Interviewer: A lone tryptophan sits among leucines on the mostly helical site of our target, a LysR-family regulatory helix-turn-helix protein from Pseudomonadota, possibly just one domain of it. The binder is a nanobody, numbered sequentially along its chain.

The target sequence is: MDWDNLRFFLELSRAKKLTVAARRLGVDHTTVARRVPALEKSLGQPLFIRDGSGYGPTEAGHRLLV

The starting nanobody is: QVQLQESGGGLVQPGGSLRLSCAASGTPSFVGTTGWYRQAPGKERELVASINFLGRIKYAESVEGRFTISRDNVKNTLYLQMNSLKPEDTAMYYCRDYLFQSWGQGTQVTVSS

Folding the sequences together gives this model.
């Protein structure tokens, strides 16, 4: 597991959109789009529900933020 | 899923020390909020120490200054260093992984002269 992926998770949870999170992190949006699913795979847990262009946390996503 | 196994409990004299370990198996664990709880006979299970994914630590007042929680993400292990043990610390100690909603089976700590 790459622990730096938690930083991407945290920023996407705040920003709710890939492009906003990417801008705040100083990376291309494809980096966020790649690293968050990598974290989800390493944990075996979906952390976001994707609705249109927005992202909201799953129950597991909420538990990770607590 | 994550399976948790505590170890390191035992019988110790007042003023003694023990180090508890909680090994996780399965996916990487102790990523989110994790911690140690204890349950004395006839009492409810209570939080002893917790650490969240940002590294923020909380201790119960009764153990602050005596107990230290830590985690090793390489070994996938959570620790509780218990110093200056008192008879009041006698309990079954459990680890918990909040993200996976998992408990260990517990390890007994008994502090008596």
């Amino acid at each position: 597991m790459d622990w730096d992926n938690l930083r991407f998770f945290l920023e996407l949870s705040r920003a709710k959109k890939l492009t906003v999170a990417a801008r705040r992190l100083g990376v291309d949006h494809t980096t966020v789009a790649r690293r968050v699913p990598a974290l989800e795979k390493s944990l075996g847990q979906p952390l976001f529900i994707r609705d249109g262009s927005g992202y909201g946390p799953t129950e597991a996503g909420h538990r990770l933020l607590v | 899923q994550v399976q948790l196994q505590e170890s390191g409990g035992g019988l110790v004299q007042p003023g003694g020390s023990l180090r508890l370990s909680c090994a996780a198996s399965g996916t990487p664990s102790f990523v989110g909020t994790t911690g140690w709880y204890r349950q004395a006979p006839g009492k409810e299970r209570e939080l002893v120490a917790s650490i969240n994914f940002l590294g923020r630590i909380k201790y119960a007042e009764s153990v602050e200054g005596r107990f230290t929680i830590s985690r090793d993400n390489v070994k996938n292990t959570l620790y509780l260093q218990m110093n200056s043990l008192k008879p009041e610390d006698t309990a079954m100690y459990y680890c918990r992984d909040y993200l996976f909603q998992s408990w260990g089976q517990g390890t007994q700590v008994t502090v008596s002269s």

How do they meet?

Designer: Structures and outcomes alike are computed predictions, not measurements. In the binder's CDR1, Pro28 rests on target Met1, Val31 contacts Met1, Trp3, Leu6 and Leu43, and Thr33 hydrogen-bonds to the backbone of Val66. In CDR2, Phe53 covers target Leu10, Leu64 and Leu65, while framework Asn73 meets Trp3. In CDR3, Tyr98 lies against target Arg63 and Val66, Leu99 contacts Ala60 and Leu64 with a backbone hydrogen bond to Arg63, and Gln101 leans on that same arginine.

Interviewer: Each variant is built on the best design so far, the incumbent, and compared with it. What does G32N do?

Designer: It ranks far worse. Binder Gly32 only grazes target Leu64, and with asparagine there is no reliably predicted complex. Glycine may be needed because space is tight or the loop takes a shape that other residues resist.

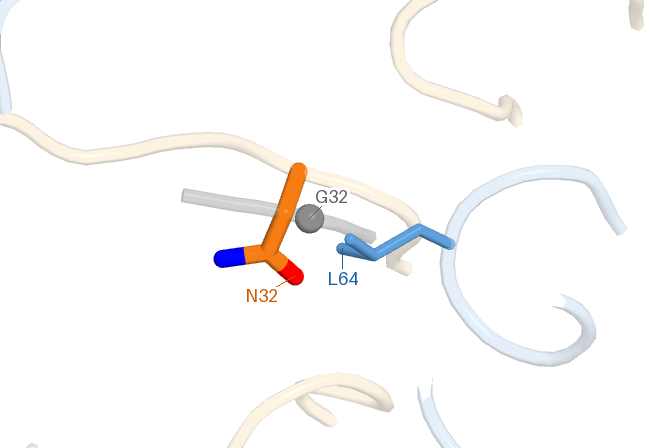
G32N beside target Leu64, with the old residue in gray, the new in orange and the target's in blue. Here and below, any dashes link polar atoms that lie close in one sampled model; the text follows the consensus of the predictions, so the two can differ.

Interviewer: And L54R together with Y98V?

Designer: The pair comes out ahead in the prediction and becomes the incumbent. Binder Val98 gives up the tyrosine's packing against target Arg63 and Val66 but makes a backbone hydrogen bond to Arg63. Binder position 54 goes from brushing target Leu10 to placing a positive charge near Arg14, which is normally unfavorable. The hydrogen bond may outweigh that, but neither mutation is tested alone.

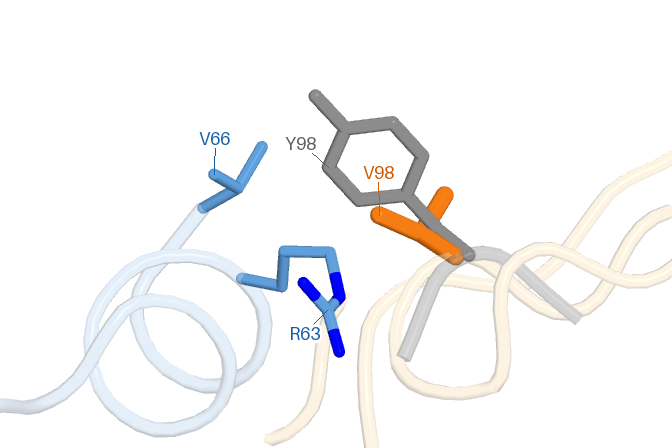
Y98V with target Arg63 and Val66.

Interviewer: How does P28I fare on that background?

Designer: Predicted binding is reduced. Binder Pro28 rests on target Met1, whereas isoleucine meets Leu43, and binder Phe53 loses touch with target Leu65. Proline's rigid ring may help position CDR1.

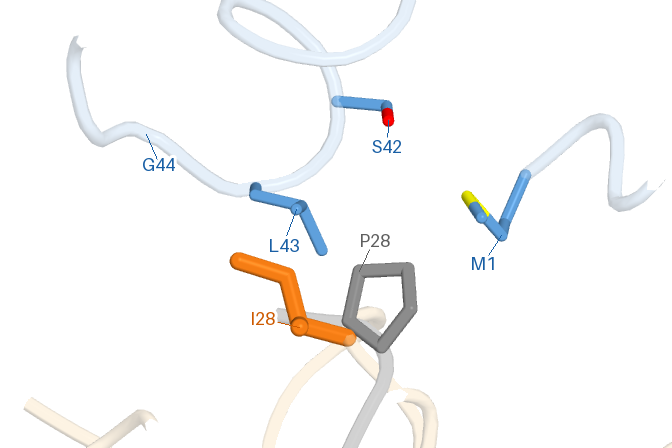
P28I with target Met1, Ser42, Leu43 and Gly44.

Interviewer: What about F53Y with F100V?

Designer: That variant underperforms badly in silico. In the incumbent, binder Phe53 lies on target Leu64 and Leu65, and binder Phe100 on Gln45; the variant cannot be placed with confidence. A hydroxyl among leucines could be costly, as could losing the ring at 100, and the two effects cannot be separated.

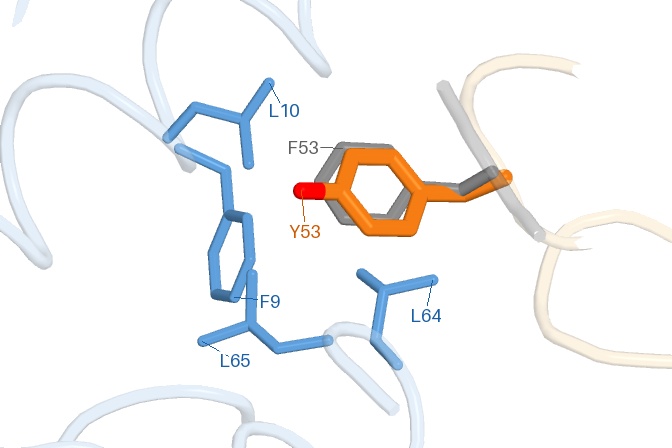
F53Y with target Phe9, Leu10, Leu64 and Leu65.

Interviewer: What happens with F30L?

Designer: Predicted binding is essentially unchanged, so the incumbent stays. Either side chain only skims target Trp3. Binder Pro28 gains target Ser42, and binder Ser29 gains Met1 and a hydrogen bond to Trp3, while binder Phe53 loses Leu65. Added contacts need not add up to a better design.

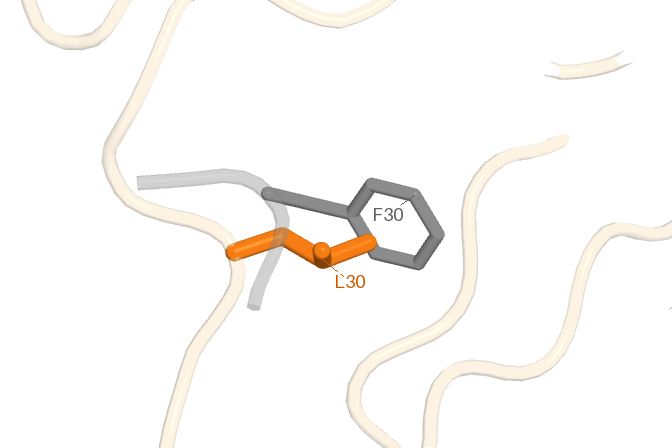
F30L, with no target residue near enough to draw.

Interviewer: And R54H combined with L99T?

Designer: It comes out far behind in the prediction, with no dependable binding arrangement. Histidine should ease the charge repulsion between binder Arg54 and target Arg14. But binder Leu99 nestles against target Leu43, Ala60 and Leu64, with a backbone hydrogen bond to Arg63, and a short, polar threonine plausibly suits that patch poorly. Either mutation could be responsible.

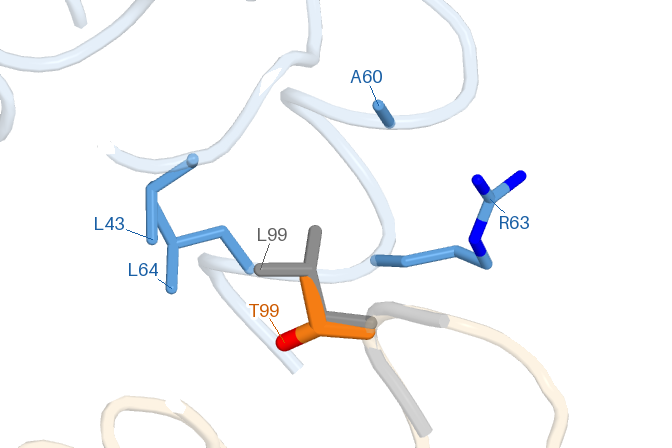
L99T laid onto the earlier design's pose, with target Leu43, Ala60, Arg63 and Leu64.

Interviewer: How do T27L and F100L do together?

Designer: They rank far worse. Beforehand, binder Thr27 is at the fringe of target Ser42 and Leu43, and binder Phe100 lies against Gln45; afterwards, no convincing complex emerges. This again suggests that the ring at 100 matters, though again another mutation accompanies its loss.

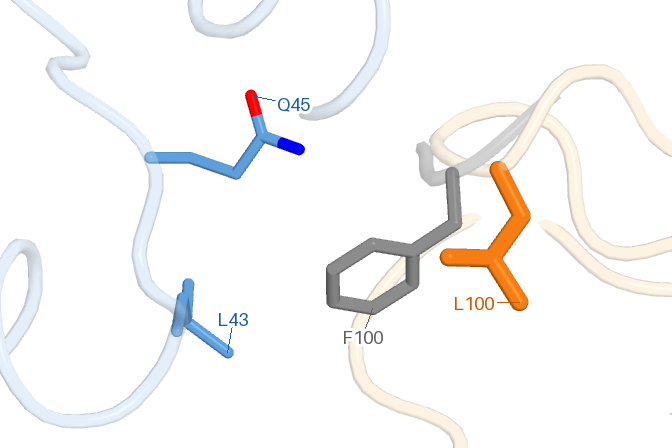
F100L laid onto the earlier design's pose, with target Leu43 and Gln45.

Interviewer: What if F30L is paired with Q101E?

Designer: The variant comes out about level in the prediction and is not kept. Binder Glu101 retains the glutamine's packing against target Arg63 and adds a salt bridge, while position 30 still hardly reaches Trp3. Binder Ser29 gains a hydrogen bond to Trp3, but binder Phe53 and Leu99 lose target Leu65 and Leu43, respectively. Those losses, or the cost of stripping water from the charges, may cancel the gains.

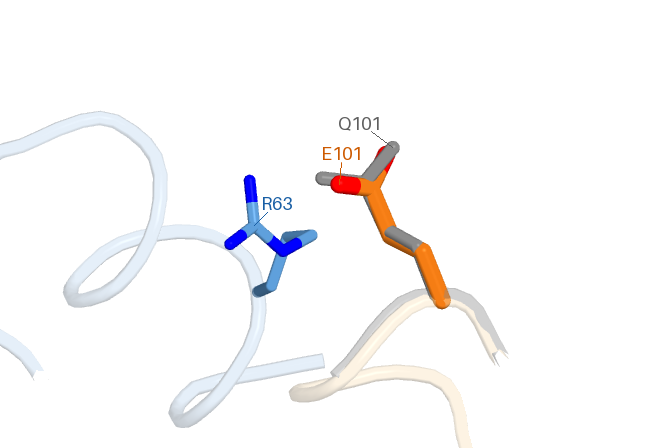
Q101E with target Arg63.

Interviewer: What does T33I do?

Designer: It is expected to reduce affinity sharply. Binder Thr33 hydrogen-bonds to the backbone of target Val66, while isoleucine, lacking a hydroxyl, finds no lasting contact. The interface also shifts: binder Val31, Val98 and Leu99 gain contacts with target Leu64, Arg63 and Gln45, respectively, while Pro28 loses target Met1 and Phe53 loses target Leu65. The hydrogen bond seems to anchor the arrangement.

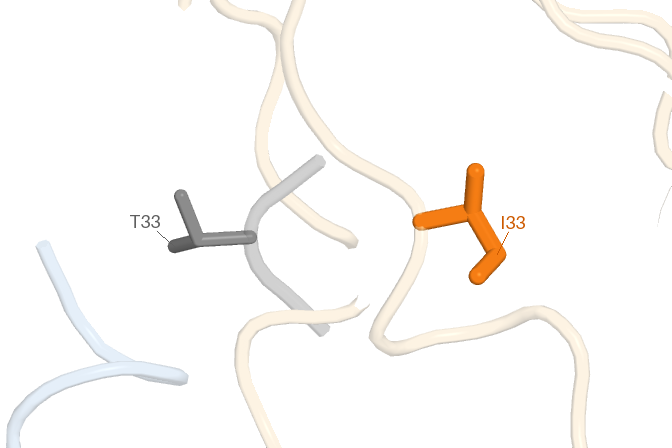
T33I, with the old binder laid onto the new pose and no target residue near enough to draw.

Interviewer: And F53I?

Designer: It outperforms the incumbent in silico and replaces it. Binder Phe53 contacts target Leu64 and Leu65; isoleucine keeps Leu64 and trades Leu65 for Leu6, Phe9 and Leu10. The compact, branched side chain appears to fit between these helices better than a flat ring.

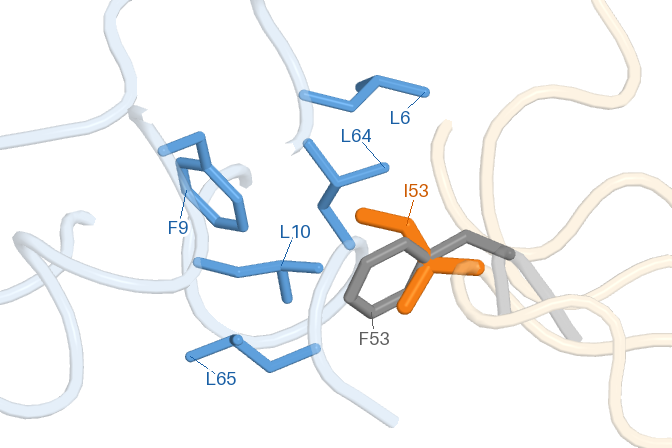
F53I with target Leu6, Phe9, Leu10, Leu64 and Leu65.

Interviewer: How does T33R compare?

Designer: Predicted binding is improved, and the mutation is carried forward. Like threonine, binder Arg33 hydrogen-bonds to the backbone of target Val66, but it also packs against that residue. Arginine offers hydrogen-bond donors at the end of a long chain, which probably lets it do both jobs.

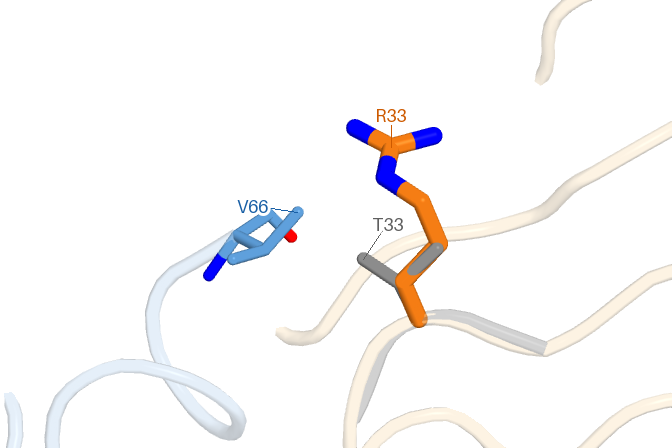
T33R with target Val66.

Interviewer: What about R33M at that same position?

Designer: It ranks far worse. Methionine holds neither the hydrogen bond nor the packing with target Val66. Binder Phe30 and Arg71 pick up target Trp3, and binder Leu99 gains a backbone hydrogen bond to Gln45, while Pro28 leaves target Met1. Taken with isoleucine, this implies that position 33 needs a donor, and length alone does not suffice.

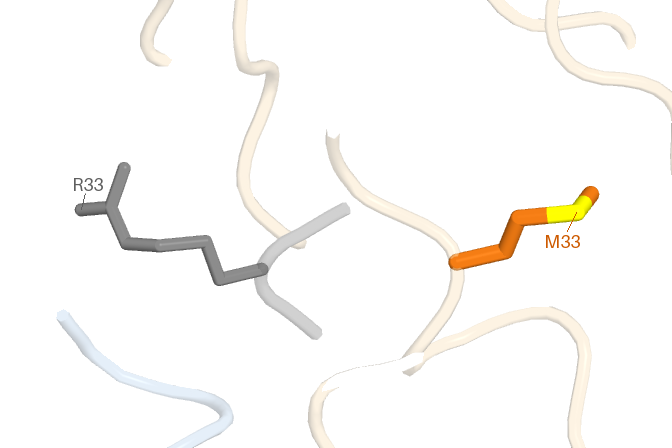
R33M, with the old binder laid onto the new pose and no target residue near enough to draw.

Interviewer: And S29L with I53L?

Designer: Together they fall far behind in the prediction. Binder position 29 stays marginal to target Trp3, while Leu53 keeps target Leu10 and Leu64 but misses Phe9. Binder Arg54 also loses its packing against target Leu10, and Phe100 against target Gln45. Isoleucine's branching may matter for reaching Phe9, though S29L could share the blame.

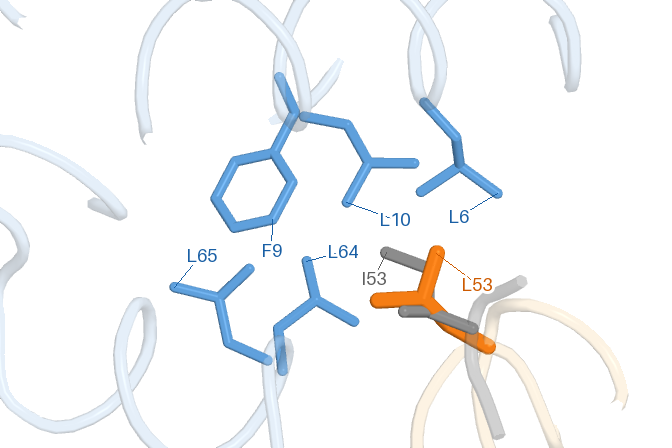
I53L with target Leu6, Phe9, Leu10, Leu64 and Leu65.

Interviewer: What does S29M do alone?

Designer: It underperforms in silico. Serine and methionine both merely brush target Trp3, so the local contacts do not explain it. Binder Phe100 loses target Gln45, which may reflect an indirect shift.

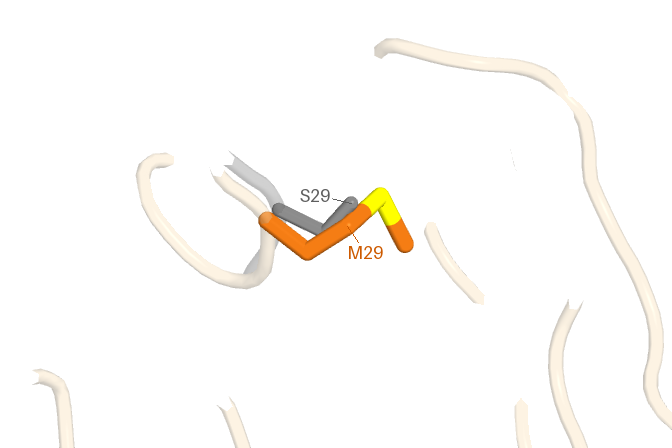
S29M, with no target residue near enough to draw.

Interviewer: How about S29V plus G32N?

Designer: Predicted binding is greatly reduced. Binder Ser29 and Gly32 make only glancing contact with target Trp3 and Leu64, respectively, yet the variant has no trustworthy placement. G32N alone does the same to the starting design, making it the likelier cause.

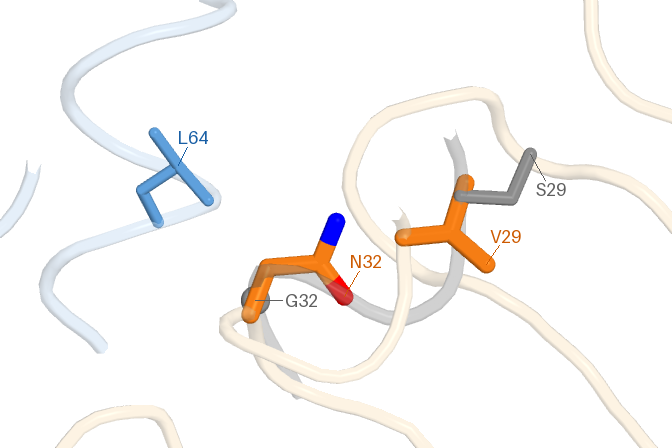
G32N and S29V with target Leu64.

Interviewer: What happens with Q101D?

Designer: It comes out far behind in the prediction. Binder Gln101 lies along target Arg63, whereas aspartate makes no persistent contact despite its complementary charge. Since glutamate keeps that packing in an earlier variant, reach probably matters more here than charge.

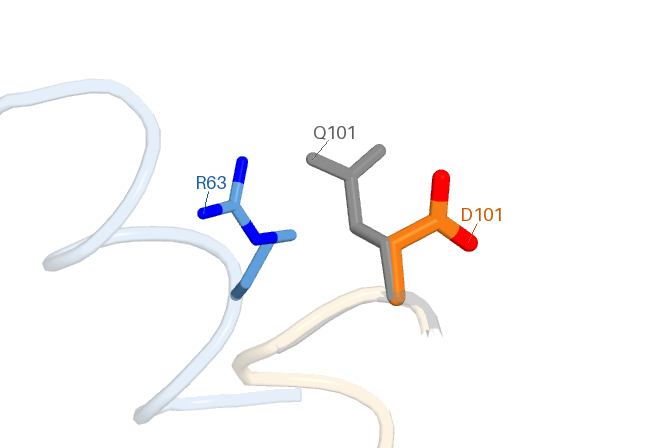
Q101D with target Arg63.

Interviewer: And L99V?

Designer: This mutation is expected to reduce affinity severely. Binder Leu99 contacts target Ala60 and Leu64 and has its backbone hydrogen bond to Arg63; with valine, the binding geometry becomes uncertain. Valine is hydrophobic too, but perhaps too short to fill the space.

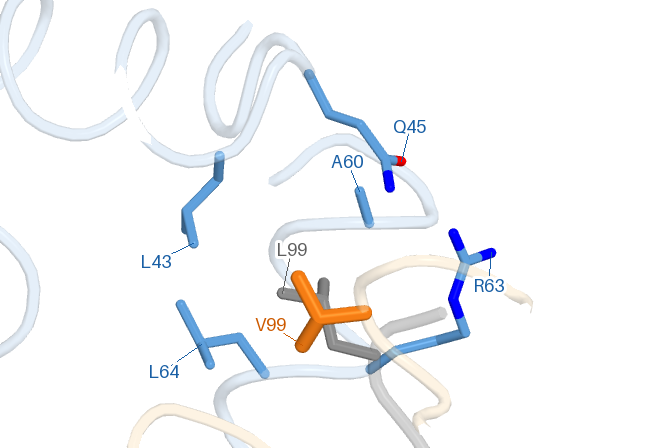
L99V with target Leu43, Gln45, Ala60, Arg63 and Leu64.

Interviewer: What about T27L with L99D?

Designer: The pair ranks far worse, and no credible complex is predicted. Binder Thr27 only skirts target Ser42 and Leu43, while aspartate would put a charge where binder Leu99 meets target Ala60 and Leu64. That mismatch fits the other results at 99, although T27L is never tested alone.

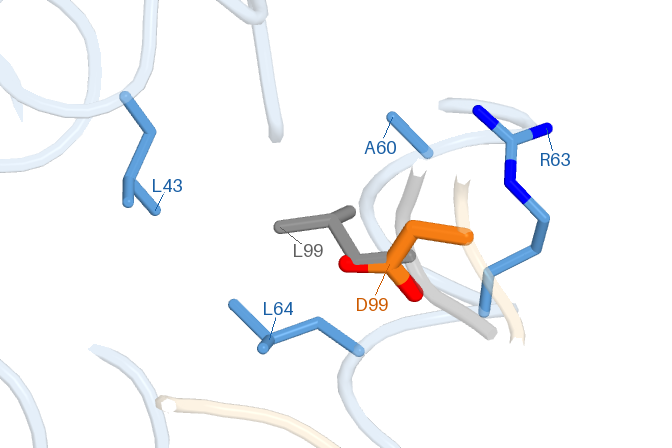
L99D laid onto the earlier design's pose, with target Leu43, Ala60, Arg63 and Leu64.

Interviewer: Which design is best overall?

Designer: The one carrying T33R, F53I, L54R and Y98V. It ranks far better than the start, and its interface is predicted with confidence.

Its sequence is: QVQLQESGGGLVQPGGSLRLSCAASGTPSFVGRTGWYRQAPGKERELVASINIRGRIKYAESVEGRFTISRDNVKNTLYLQMNSLKPEDTAMYYCRDVLFQSWGQGTQVTVSS

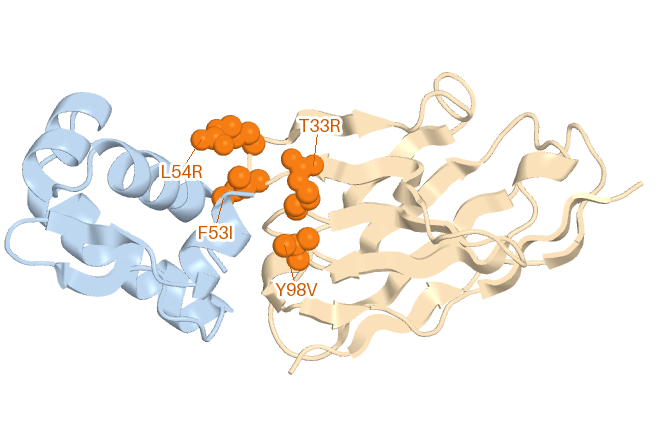
The whole final complex, with the target in pale blue, the binder in pale orange and the side chains that differ from the start as orange spheres.

Interviewer: So what does this target want from a binder?

Designer: The predictions favor closely fitted hydrophobic side chains around target Leu64. On the binder, that means isoleucine at 53 reaching target Phe9 and Leu10, and leucine at 99 against Ala60, with a backbone hydrogen bond to Arg63. Binder Val31, never varied, covers target Met1, Trp3, Leu6 and Leu64.

Around that core, they favor a hydrogen-bond donor at binder position 33 for the backbone of target Val66, with arginine the best of those tried, and a side chain of glutamine's length at 101 for target Arg63. They also favor keeping binder Gly32, Pro28 against target Met1, and probably Phe100 against target Gln45. Binder Arg54 and Val98 are supported only as a pair.

The predictions argue against nonpolar residues at 33, shorter side chains at 99 or 101, asparagine at 32 and, more tentatively, larger hydrophobic residues at 29. Even swaps between similar residues deserve caution, because length and branching appear to count as much as chemical class on this surface.